How does an antibody get a grip on a surface where charged and greasy groups sit side by side? That is the problem posed by our site on SdhE, an FAD assembly factor from Pseudomonadota. Its helices and loops present arginines, aspartates and a tryptophan, and covering a polar group means making up for the water it loses. Every structure and binding effect here is computed, not measured.

Here is the target: MSINRGRVRWQCRRALLELDLVFMRFLERHFDRLTDDQLADLDDLLRCDDYDLWAFVNGSKACEVDRWKEMVGLLRQR

And here is the starting antibody Fv: VH: QVQLQESGPGLVKPSQTLSLTCSFSGFSISSIFFGAGWIRQPSGKGLEWLAHIYSMDMKEYNPSLKSRLTISKDTSKNQVSLKITSVTAADTAVYFCARMVGPTLVLDSWGQGTLVTVSS VL: DIQMTQSTSSLSASVGDRVTITCRASQSIRKYLNWYQQKPGKAVKLLIYWASKLQSGVPSRFSGSGSGTDYTLTISSLQQEDFATYFCQQDFSTSETFGQGTKLEIK

The predicted pose of the binder on its target:
């Protein structure tokens, strides 16, 4: 399956400011090195609403979905 | 209230270029949180996706039609446009525009559609 | 391309009936399946997204379920205004595709 990297980059922009800042850092540091498989997992994760995604990223909720764990780990990095 | 309105020529001759415009109200297409798409439906047939636009440089086209399609966004007019070159009778359809919600990718609001007939 | 198949092209039912419309994908689409309602001359309406999430403003009599390749739209008590054509759509791949449609006719 082919996933458009531009679309996924667009999906990384979020309405919740704190989360958008996390994604802006992620886009600068990690995004361009993602493999196609990692990009597919990221696309899947990005369809979460901002509240759930922020909870995974700030650590207030454990991520129970195995295929998302790597991307959540990258989003938590400074 | 979000509204989308398609505008098109009604009738186009074969081999010409079909130009369509979608006008938005109730939100701004310049928002980074919204994209747009075009979908068509030939009479008595199913829906066929044509194109998406996420930003000026982020576009996708149906691979079977890609060589004939151009989608563009005019943020100053709050509009999205689609051009289809070299039309034939097979391009006769009702054309819909729809708003795409990033990051969910759902098409949450559609226009009422505009009929385009390709006939000599 | 991922093919979406609605095996029933037309379905007749009476007001008050429970109606189920099915959709099958040619491969797993991981619940990235949307349902739309189409009436002649009117804007297409999103009803259900991600297989089971109800769009804002859609009556609660509409529900969706399914996973993998098999999905259903259910109308728990059919109303007169529900006479329409219903399409499923996958947005799992970037080449999104629609089912052929199921026309729901009121007896």
């Amino acid at each position: 399956m082919s996933i458009n990297r531009g679309r996924v980059r667009w999906q990384c922009r979020r309405a919740l400011l704190e989360l958008d800042l996390v994604f802006m850092r992620f886009l600068e540091r990690h995004f361009d090195r993602l493999t196609d498989d990692q990009l597919a997992d990221l696309d899947d994760l990005l369809r979460c609403d901002d509240y759930d995604l922020w909870a995974f990223v700030n650590g207030s909720k454990a991520c129970e979905v195995d295929r998302w764990k790597e991307m959540v780990g990258l989003l938590r990095q400074r | 209230q979000v509204q989308l309105q398609e505008s098109g020529p009604g009738l186009v001759k074969p081999s010409q270029t079909l130009s369509l415009t979608c006008s938005f109200s109730g939100f701004s297409i310049s928002s980074i949180f919204f994209g747009a798409g075009w979908i068509r439906q030939p009479s008595g047939k199913g829906l066929e996706w044509l194109a998406h636009i996420y930003s000026m440089d982020m576009k996708e086209y149906n691979p079977s039609l890609k060589s004939r399609l151009t989608i563009s966004k005019d943020t100053s007019k709050n509009q999205v446009s689609l051009k289809i070159t070299s039309v034939t009778a097979a391009d006769t359809a009702v054309y819909f525009c729809a708003r795409m919600v990033g990051p969910t990718l759902v098409l949450d609001s559609w226009g009422q559609g505009t009929l385009v007939t390709v006939s000599s | 391309d991922i093919q979406m198949t609605q095996s029933t092209s037309s379905l007749s039912a009476s007001v008050g009936d429970r109606v189920t419309i099915t959709c099958r994908a040619s491969q797993s689409i991981r619940k990235y399946l949307n349902w739309y309602q189409q009436k002649p001359g009117k804007a297409v309406k999103l009803l259900i997204y991600w297989a089971s999430k109800l769009q804002s403003g859609v009556p609660s009599r509409f529900s969706g379920s399914g996973s993998g390749t098999d999905y259903t739209l259910t109308i728990s008590s059919l109303q007169q205004e529900d006479f329409a054509t219903y399409f499923c759509q996958q947005d799992f791949s970037t080449s999104e595709t629609f089912g052929q449609g199921t026309k729901l006719e009121i007896k």

Numbering runs sequentially along each chain. At the outset, the heavy chain gathers around the target's Arg7, Trp10 and Gln11 and the loop that follows, while the light chain reaches the target's Met1, Asp44 and Arg47. Each mutant is made from the running best and compared with it.

We begin with heavy-chain F34Y+E60Y+L105D, a far poorer predicted binder. In the starting design, heavy-chain Leu105 rests against the target's Arg7 and Gln11, heavy-chain Glu60 meets target Asn4, and heavy-chain Phe34 only grazes target Trp10. The mutant has no reliable pose, so we cannot read its new contacts. Putting a charge where leucine packed may be costly, even near an arginine, but we cannot separate the three substitutions.

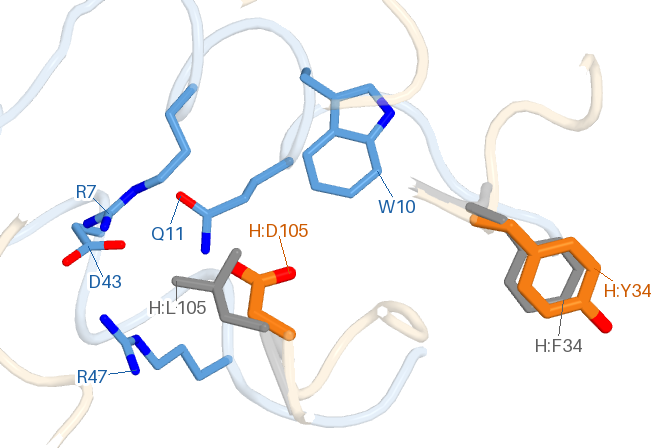
Heavy-chain L105D and F34Y are overlaid on the earlier pose near target Arg7, Trp10 and Gln11, with old side chains gray, new ones orange and target residues blue. The close-ups each come from a single predicted structure, whose polar contacts are dashed; the text counts only contacts that most of the models share.

Heavy-chain M100G+T104E scores far below the running best. The binder's Met100 lies against target Trp10, and its Thr104 just brushes target Arg47. Glycine removes the side chain that meets the indole and loosens the loop, while glutamate adds a charge. Either might explain why the model finds no convincing placement.

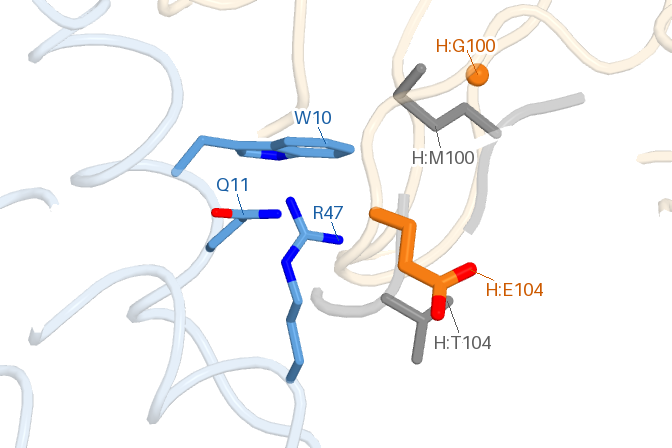
Heavy-chain T104E and M100G are shown with target Trp10, Gln11 and Arg47.

Combine heavy-chain M58H with light-chain Y32K+W50Y, and we expect a weaker binder. The histidine keeps methionine's contact with target Gly6, and the new tyrosine reaches target Asp49, where the tryptophan had no steady partner. But lysine at light-chain 32 retains only the contact with target Arg47, giving up a hydrogen bond and packing with target Asp44. Heavy-chain Phe33 also leaves the target's Arg14 and Ala15. The losses seem to outweigh the gains.

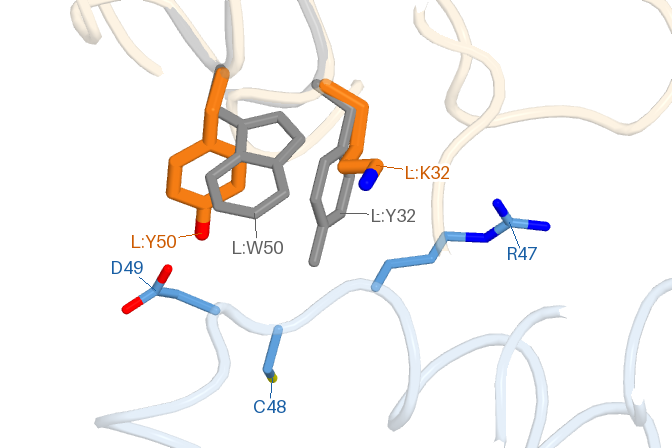
Light-chain Y32K and W50Y appear beside target Arg47, Cys48 and Asp49, with the old binder overlaid on the new pose.

Heavy-chain I32V with light-chain R30L is predicted to impair binding severely. The isoleucine leans on target Arg13 and hydrogen-bonds through its backbone to target Trp10; the arginine sits near a like charge, target Arg67. Trimming one carbon and removing a repulsion sounds harmless, yet no dependable pose emerges. The contacts do not explain this one.

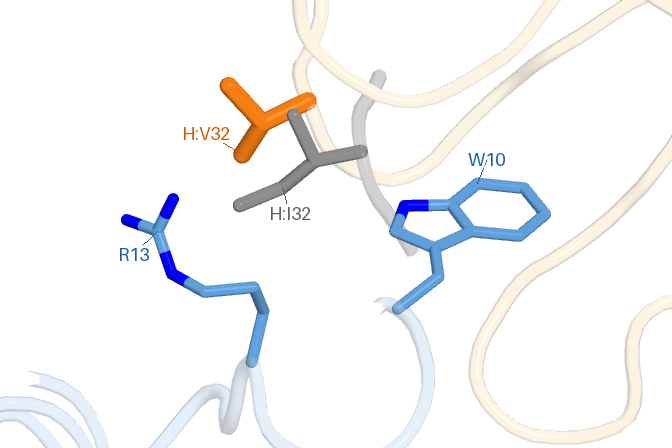
Heavy-chain I32V is shown next to target Trp10 and Arg13.

Now a single substitution, heavy-chain G35W, which gives a much poorer predicted binder. The glycine lies at the fringe of target Trp10, and with tryptophan in its place the complex cannot be modelled with confidence. Probably there is no room for so large a ring. A faint contact need not mean an empty pocket.

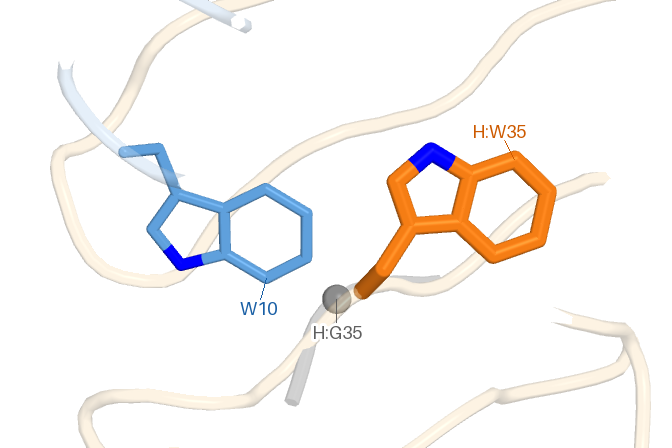
Heavy-chain G35W is overlaid on the earlier pose beside target Trp10.

Heavy-chain G102Q+L105P scores far above the starting design and becomes the running best. Where glycine hardly reached target Trp10, glutamine lies against the target's Trp10 and Gln11 and hydrogen-bonds to the backbone of its Trp10 and Arg13. Proline keeps leucine's contacts with target Arg7 and Gln11 and adds Trp10. An amide suits exposed backbone, and proline may stiffen this third heavy-chain loop, though we can only credit the pair.

The pose shifts too. Light-chain Tyr32 leaves target Asp44 and now bonds to target Asp43, light-chain Arg30 forms a salt bridge with target Asp37, and light-chain Gln27 bonds to the backbone of target Met1. We carry both substitutions forward.

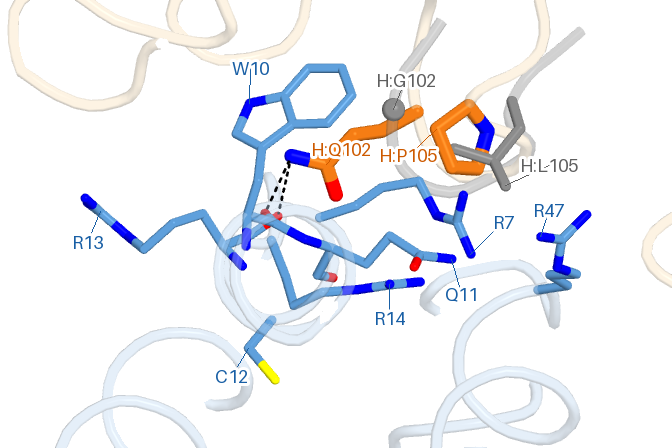
Heavy-chain L105P and G102Q are shown with target Arg7, Trp10, Gln11 and Arg13.

With heavy-chain Y54M, the antibody is expected to be a weaker binder. Tyrosine spans the target's Arg7 and Trp10, whereas methionine touches only Trp10. New hydrogen bonds from heavy-chain Ser55 and Gln102 do not make up the difference. Because this substitution stands alone, we can reasonably infer that the broad aromatic face is useful against the arginine.

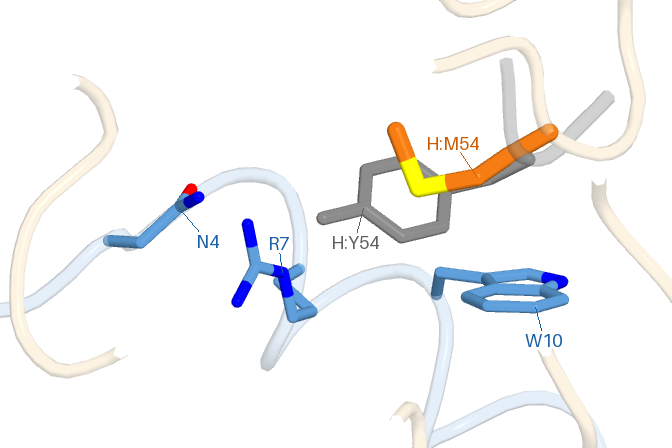
Heavy-chain Y54M appears among target Asn4, Arg7 and Trp10.

Heavy-chain P103G with light-chain Y32F+D91Y scores far below the running best. Glycine preserves the backbone hydrogen bond to target Gln11 but loses proline's contact with target Arg47. Phenylalanine packs as tyrosine did, without the hydroxyl that bonded to target Asp43. The new light-chain Tyr91 keeps the backbone bond to target Arg7 and even adds packing there. A floppier loop, a missing hydrogen bond or a lost negative charge near arginine could each contribute.

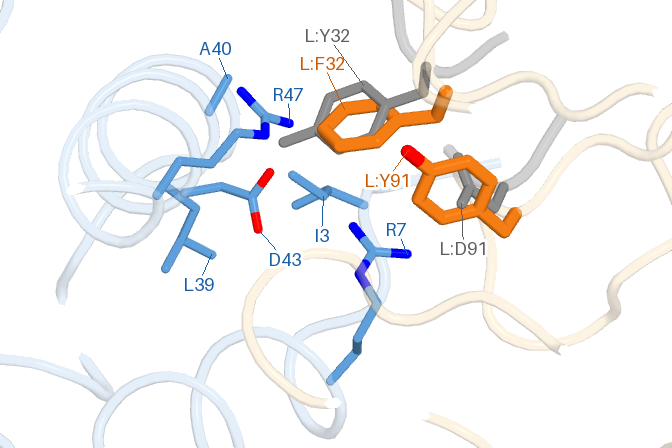
Light-chain Y32F and D91Y are shown with target Ile3, Arg7, Asp43 and Arg47.

Light-chain F92H is predicted to impair binding. Phenylalanine lies along the target's Ser2 and Ile3, with a main-chain hydrogen bond to the backbone of target Asn4. Histidine touches only target Met1, and the bond from heavy-chain Glu60 to target Asn4 goes as well. The smaller, more polar ring apparently holds the target's amino terminus less well.

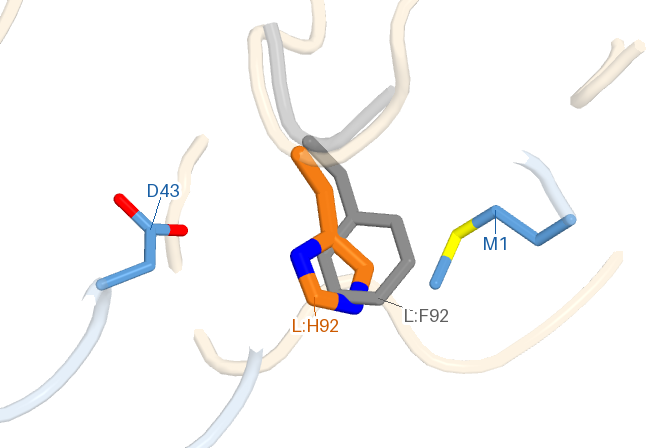
Light-chain F92H appears with target Met1 and Asp43, the old binder overlaid on the new pose.

Heavy-chain M58Y with light-chain Y32F+F92L scores about level with the running best, which stays in place. Heavy-chain 58 trades target Trp10 for Gly6 and Arg9. Light-chain 32 loses its hydrogen bond but nestles against target Asp43, Asp44 and Arg47. The leucine touches target Met1 and Ile3 without the backbone bond to Asn4, and light-chain Arg30 gains a salt bridge to target Asp41. These exchanges seem to cancel, so Y32F is tolerable in at least this company.

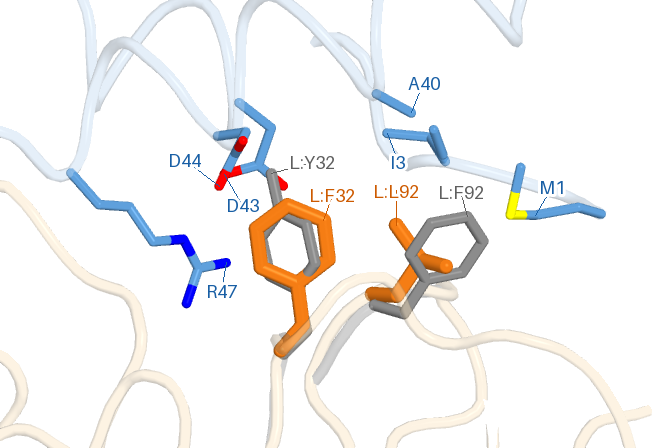
Light-chain Y32F and F92L appear with target Met1, Ile3, Asp43, Asp44 and Arg47, the old binder overlaid on the new pose.

Take heavy-chain Q102E+P103E with light-chain F92I, and we have a far poorer predicted binder. No trustworthy pose remains to compare with the old contacts, at target Trp10, Gln11 and Arg13 and along the amino terminus. Glutamate cannot donate hydrogen bonds as glutamine does, and adjacent carboxylates are expensive to bury. That is one plausible cause, but the proline and the aromatic ring are gone too.

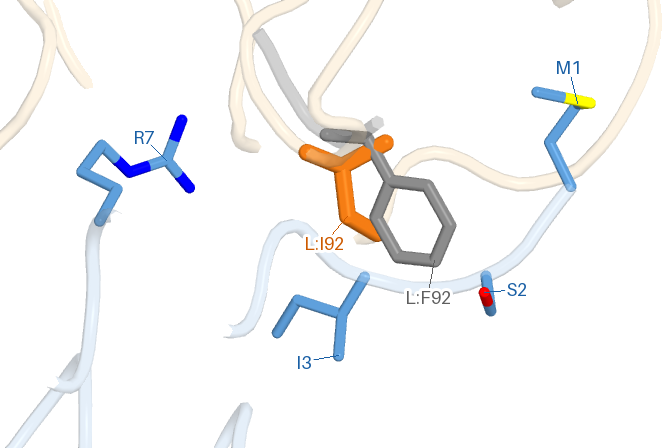
Light-chain F92I is overlaid on the earlier pose near target Met1, Ser2, Ile3 and Arg7.

Heavy-chain I32S+F33R+Q102L leaves predicted binding essentially unchanged and is not kept. Serine retains the backbone bond to target Trp10 but drops the contact with Arg13. Arginine merely skims the target, where phenylalanine lay against its Arg14 and Ala15. Leucine still covers target Trp10 and Gln11, without glutamine's hydrogen bonds. So filling the space at heavy-chain 102 may matter more than those bonds, unless the other substitutions compensate.

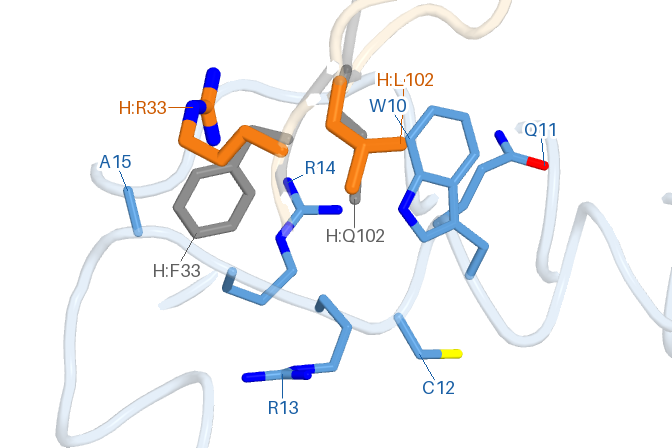
Heavy-chain Q102L and F33R are shown along the target from Trp10 to Ala15.

Heavy-chain F33H is a better predicted binder, and it becomes the running best. Histidine stays against target Ala15 and lets go of target Arg14, while heavy-chain Ser55 gains a hydrogen bond to target Trp10. A smaller, polar ring may let its neighbors settle more comfortably. But that same bond appears with heavy-chain Y54M, so it does not guarantee a gain.

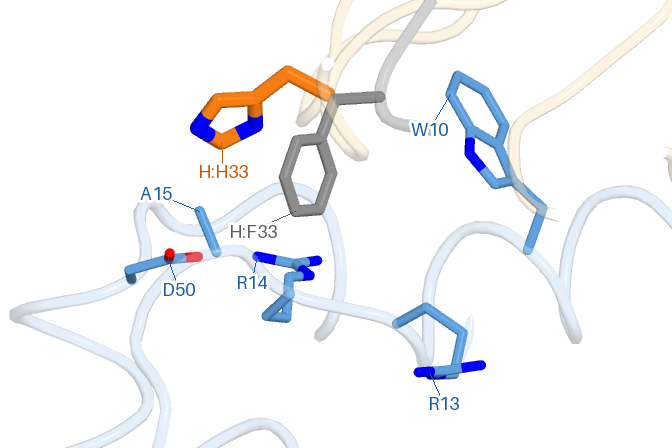
Heavy-chain F33H appears with target Trp10, Arg13, Arg14 and Ala15.

Light-chain D91G+F92S+T94N is expected to be a much weaker binder. In the running best, this loop bonds through its backbone to target Arg7 and Asn4, covers target Ser2 and Ile3 with its phenylalanine, and bonds to Asn4 through its threonine. The mutant cannot be placed reliably. Losing the ring while making the loop more flexible probably undermines that arrangement.

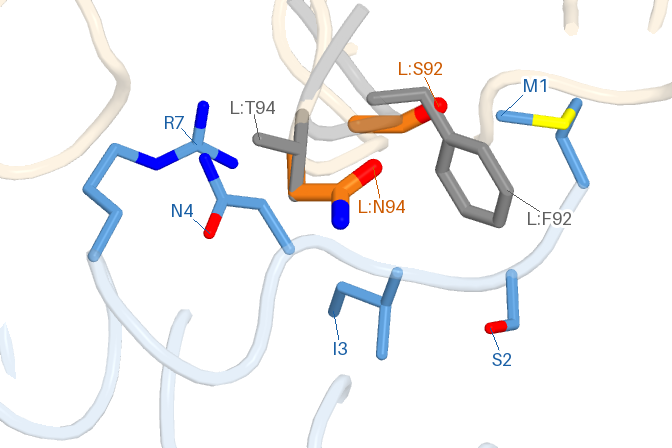
Light-chain F92S and T94N are overlaid on the earlier pose near target Met1, Ser2, Ile3 and Asn4.

Light-chain R30K+W50M+F92W is predicted to improve binding, and we keep all three. Lysine preserves the salt bridge to target Asp37, and methionine the contact with target Arg47. Tryptophan does what phenylalanine did, and also reaches target Ala40 and hydrogen-bonds to the backbone of target Met1, although light-chain Tyr32 loses touch with target Ile3. The larger ring with its hydrogen-bond donor is an attractive explanation, but no mutant isolates it.

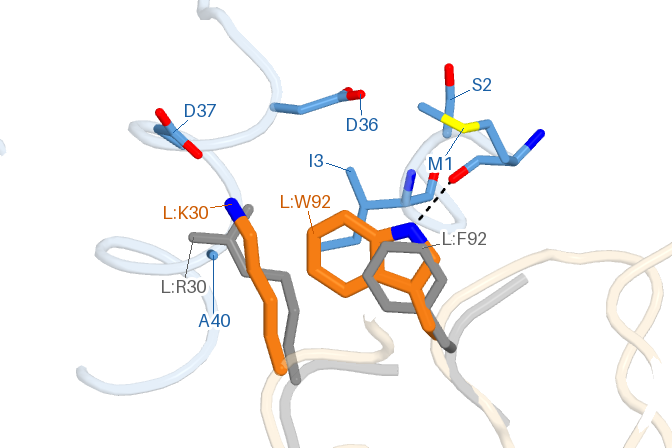
Light-chain F92W and R30K are shown with target Met1, Ser2, Ile3, Asp37 and Ala40.

That gives us the best design overall, a far better predicted binder than the start, with a confidently modelled interface. It carries heavy-chain F33H+G102Q+L105P and light-chain R30K+W50M+F92W.

Here is its sequence: VH: QVQLQESGPGLVKPSQTLSLTCSFSGFSISSIHFGAGWIRQPSGKGLEWLAHIYSMDMKEYNPSLKSRLTISKDTSKNQVSLKITSVTAADTAVYFCARMVQPTPVLDSWGQGTLVTVSS VL: DIQMTQSTSSLSASVGDRVTITCRASQSIKKYLNWYQQKPGKAVKLLIYMASKLQSGVPSRFSGSGSGTDYTLTISSLQQEDFATYFCQQDWSTSETFGQGTKLEIK

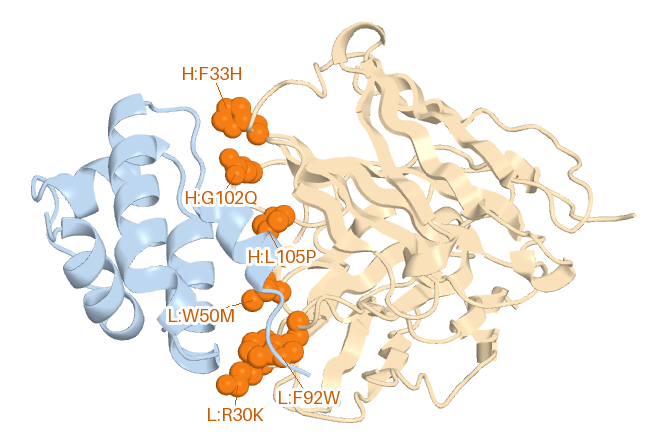
The final complex shows the target in pale blue and the binder in pale orange, with side chains that differ from the start as orange spheres.

So what does this target want? The predictions favor a close fit around its Arg7, Trp10 and Gln11: an aromatic ring at heavy-chain 54, methionine at 100, an uncharged, space-filling side chain such as glutamine at 102, and prolines at 103 and 105. Beside target Ala15, they prefer histidine to phenylalanine at heavy-chain 33. From the light chain, they favor a large aromatic at 92 along the target's amino terminus, and a positive charge at 30 facing target Asp37. Light-chain Tyr32, Asp91 and Thr94 supply supporting hydrogen bonds.

They disfavor bulk at heavy-chain 35, new carboxylates in the third heavy-chain loop, and glycine in place of contact residues, though the last two lessons rest on combined substitutions. For all the arginines on this surface, the better predicted binders meet its center with neutral, well-fitted side chains.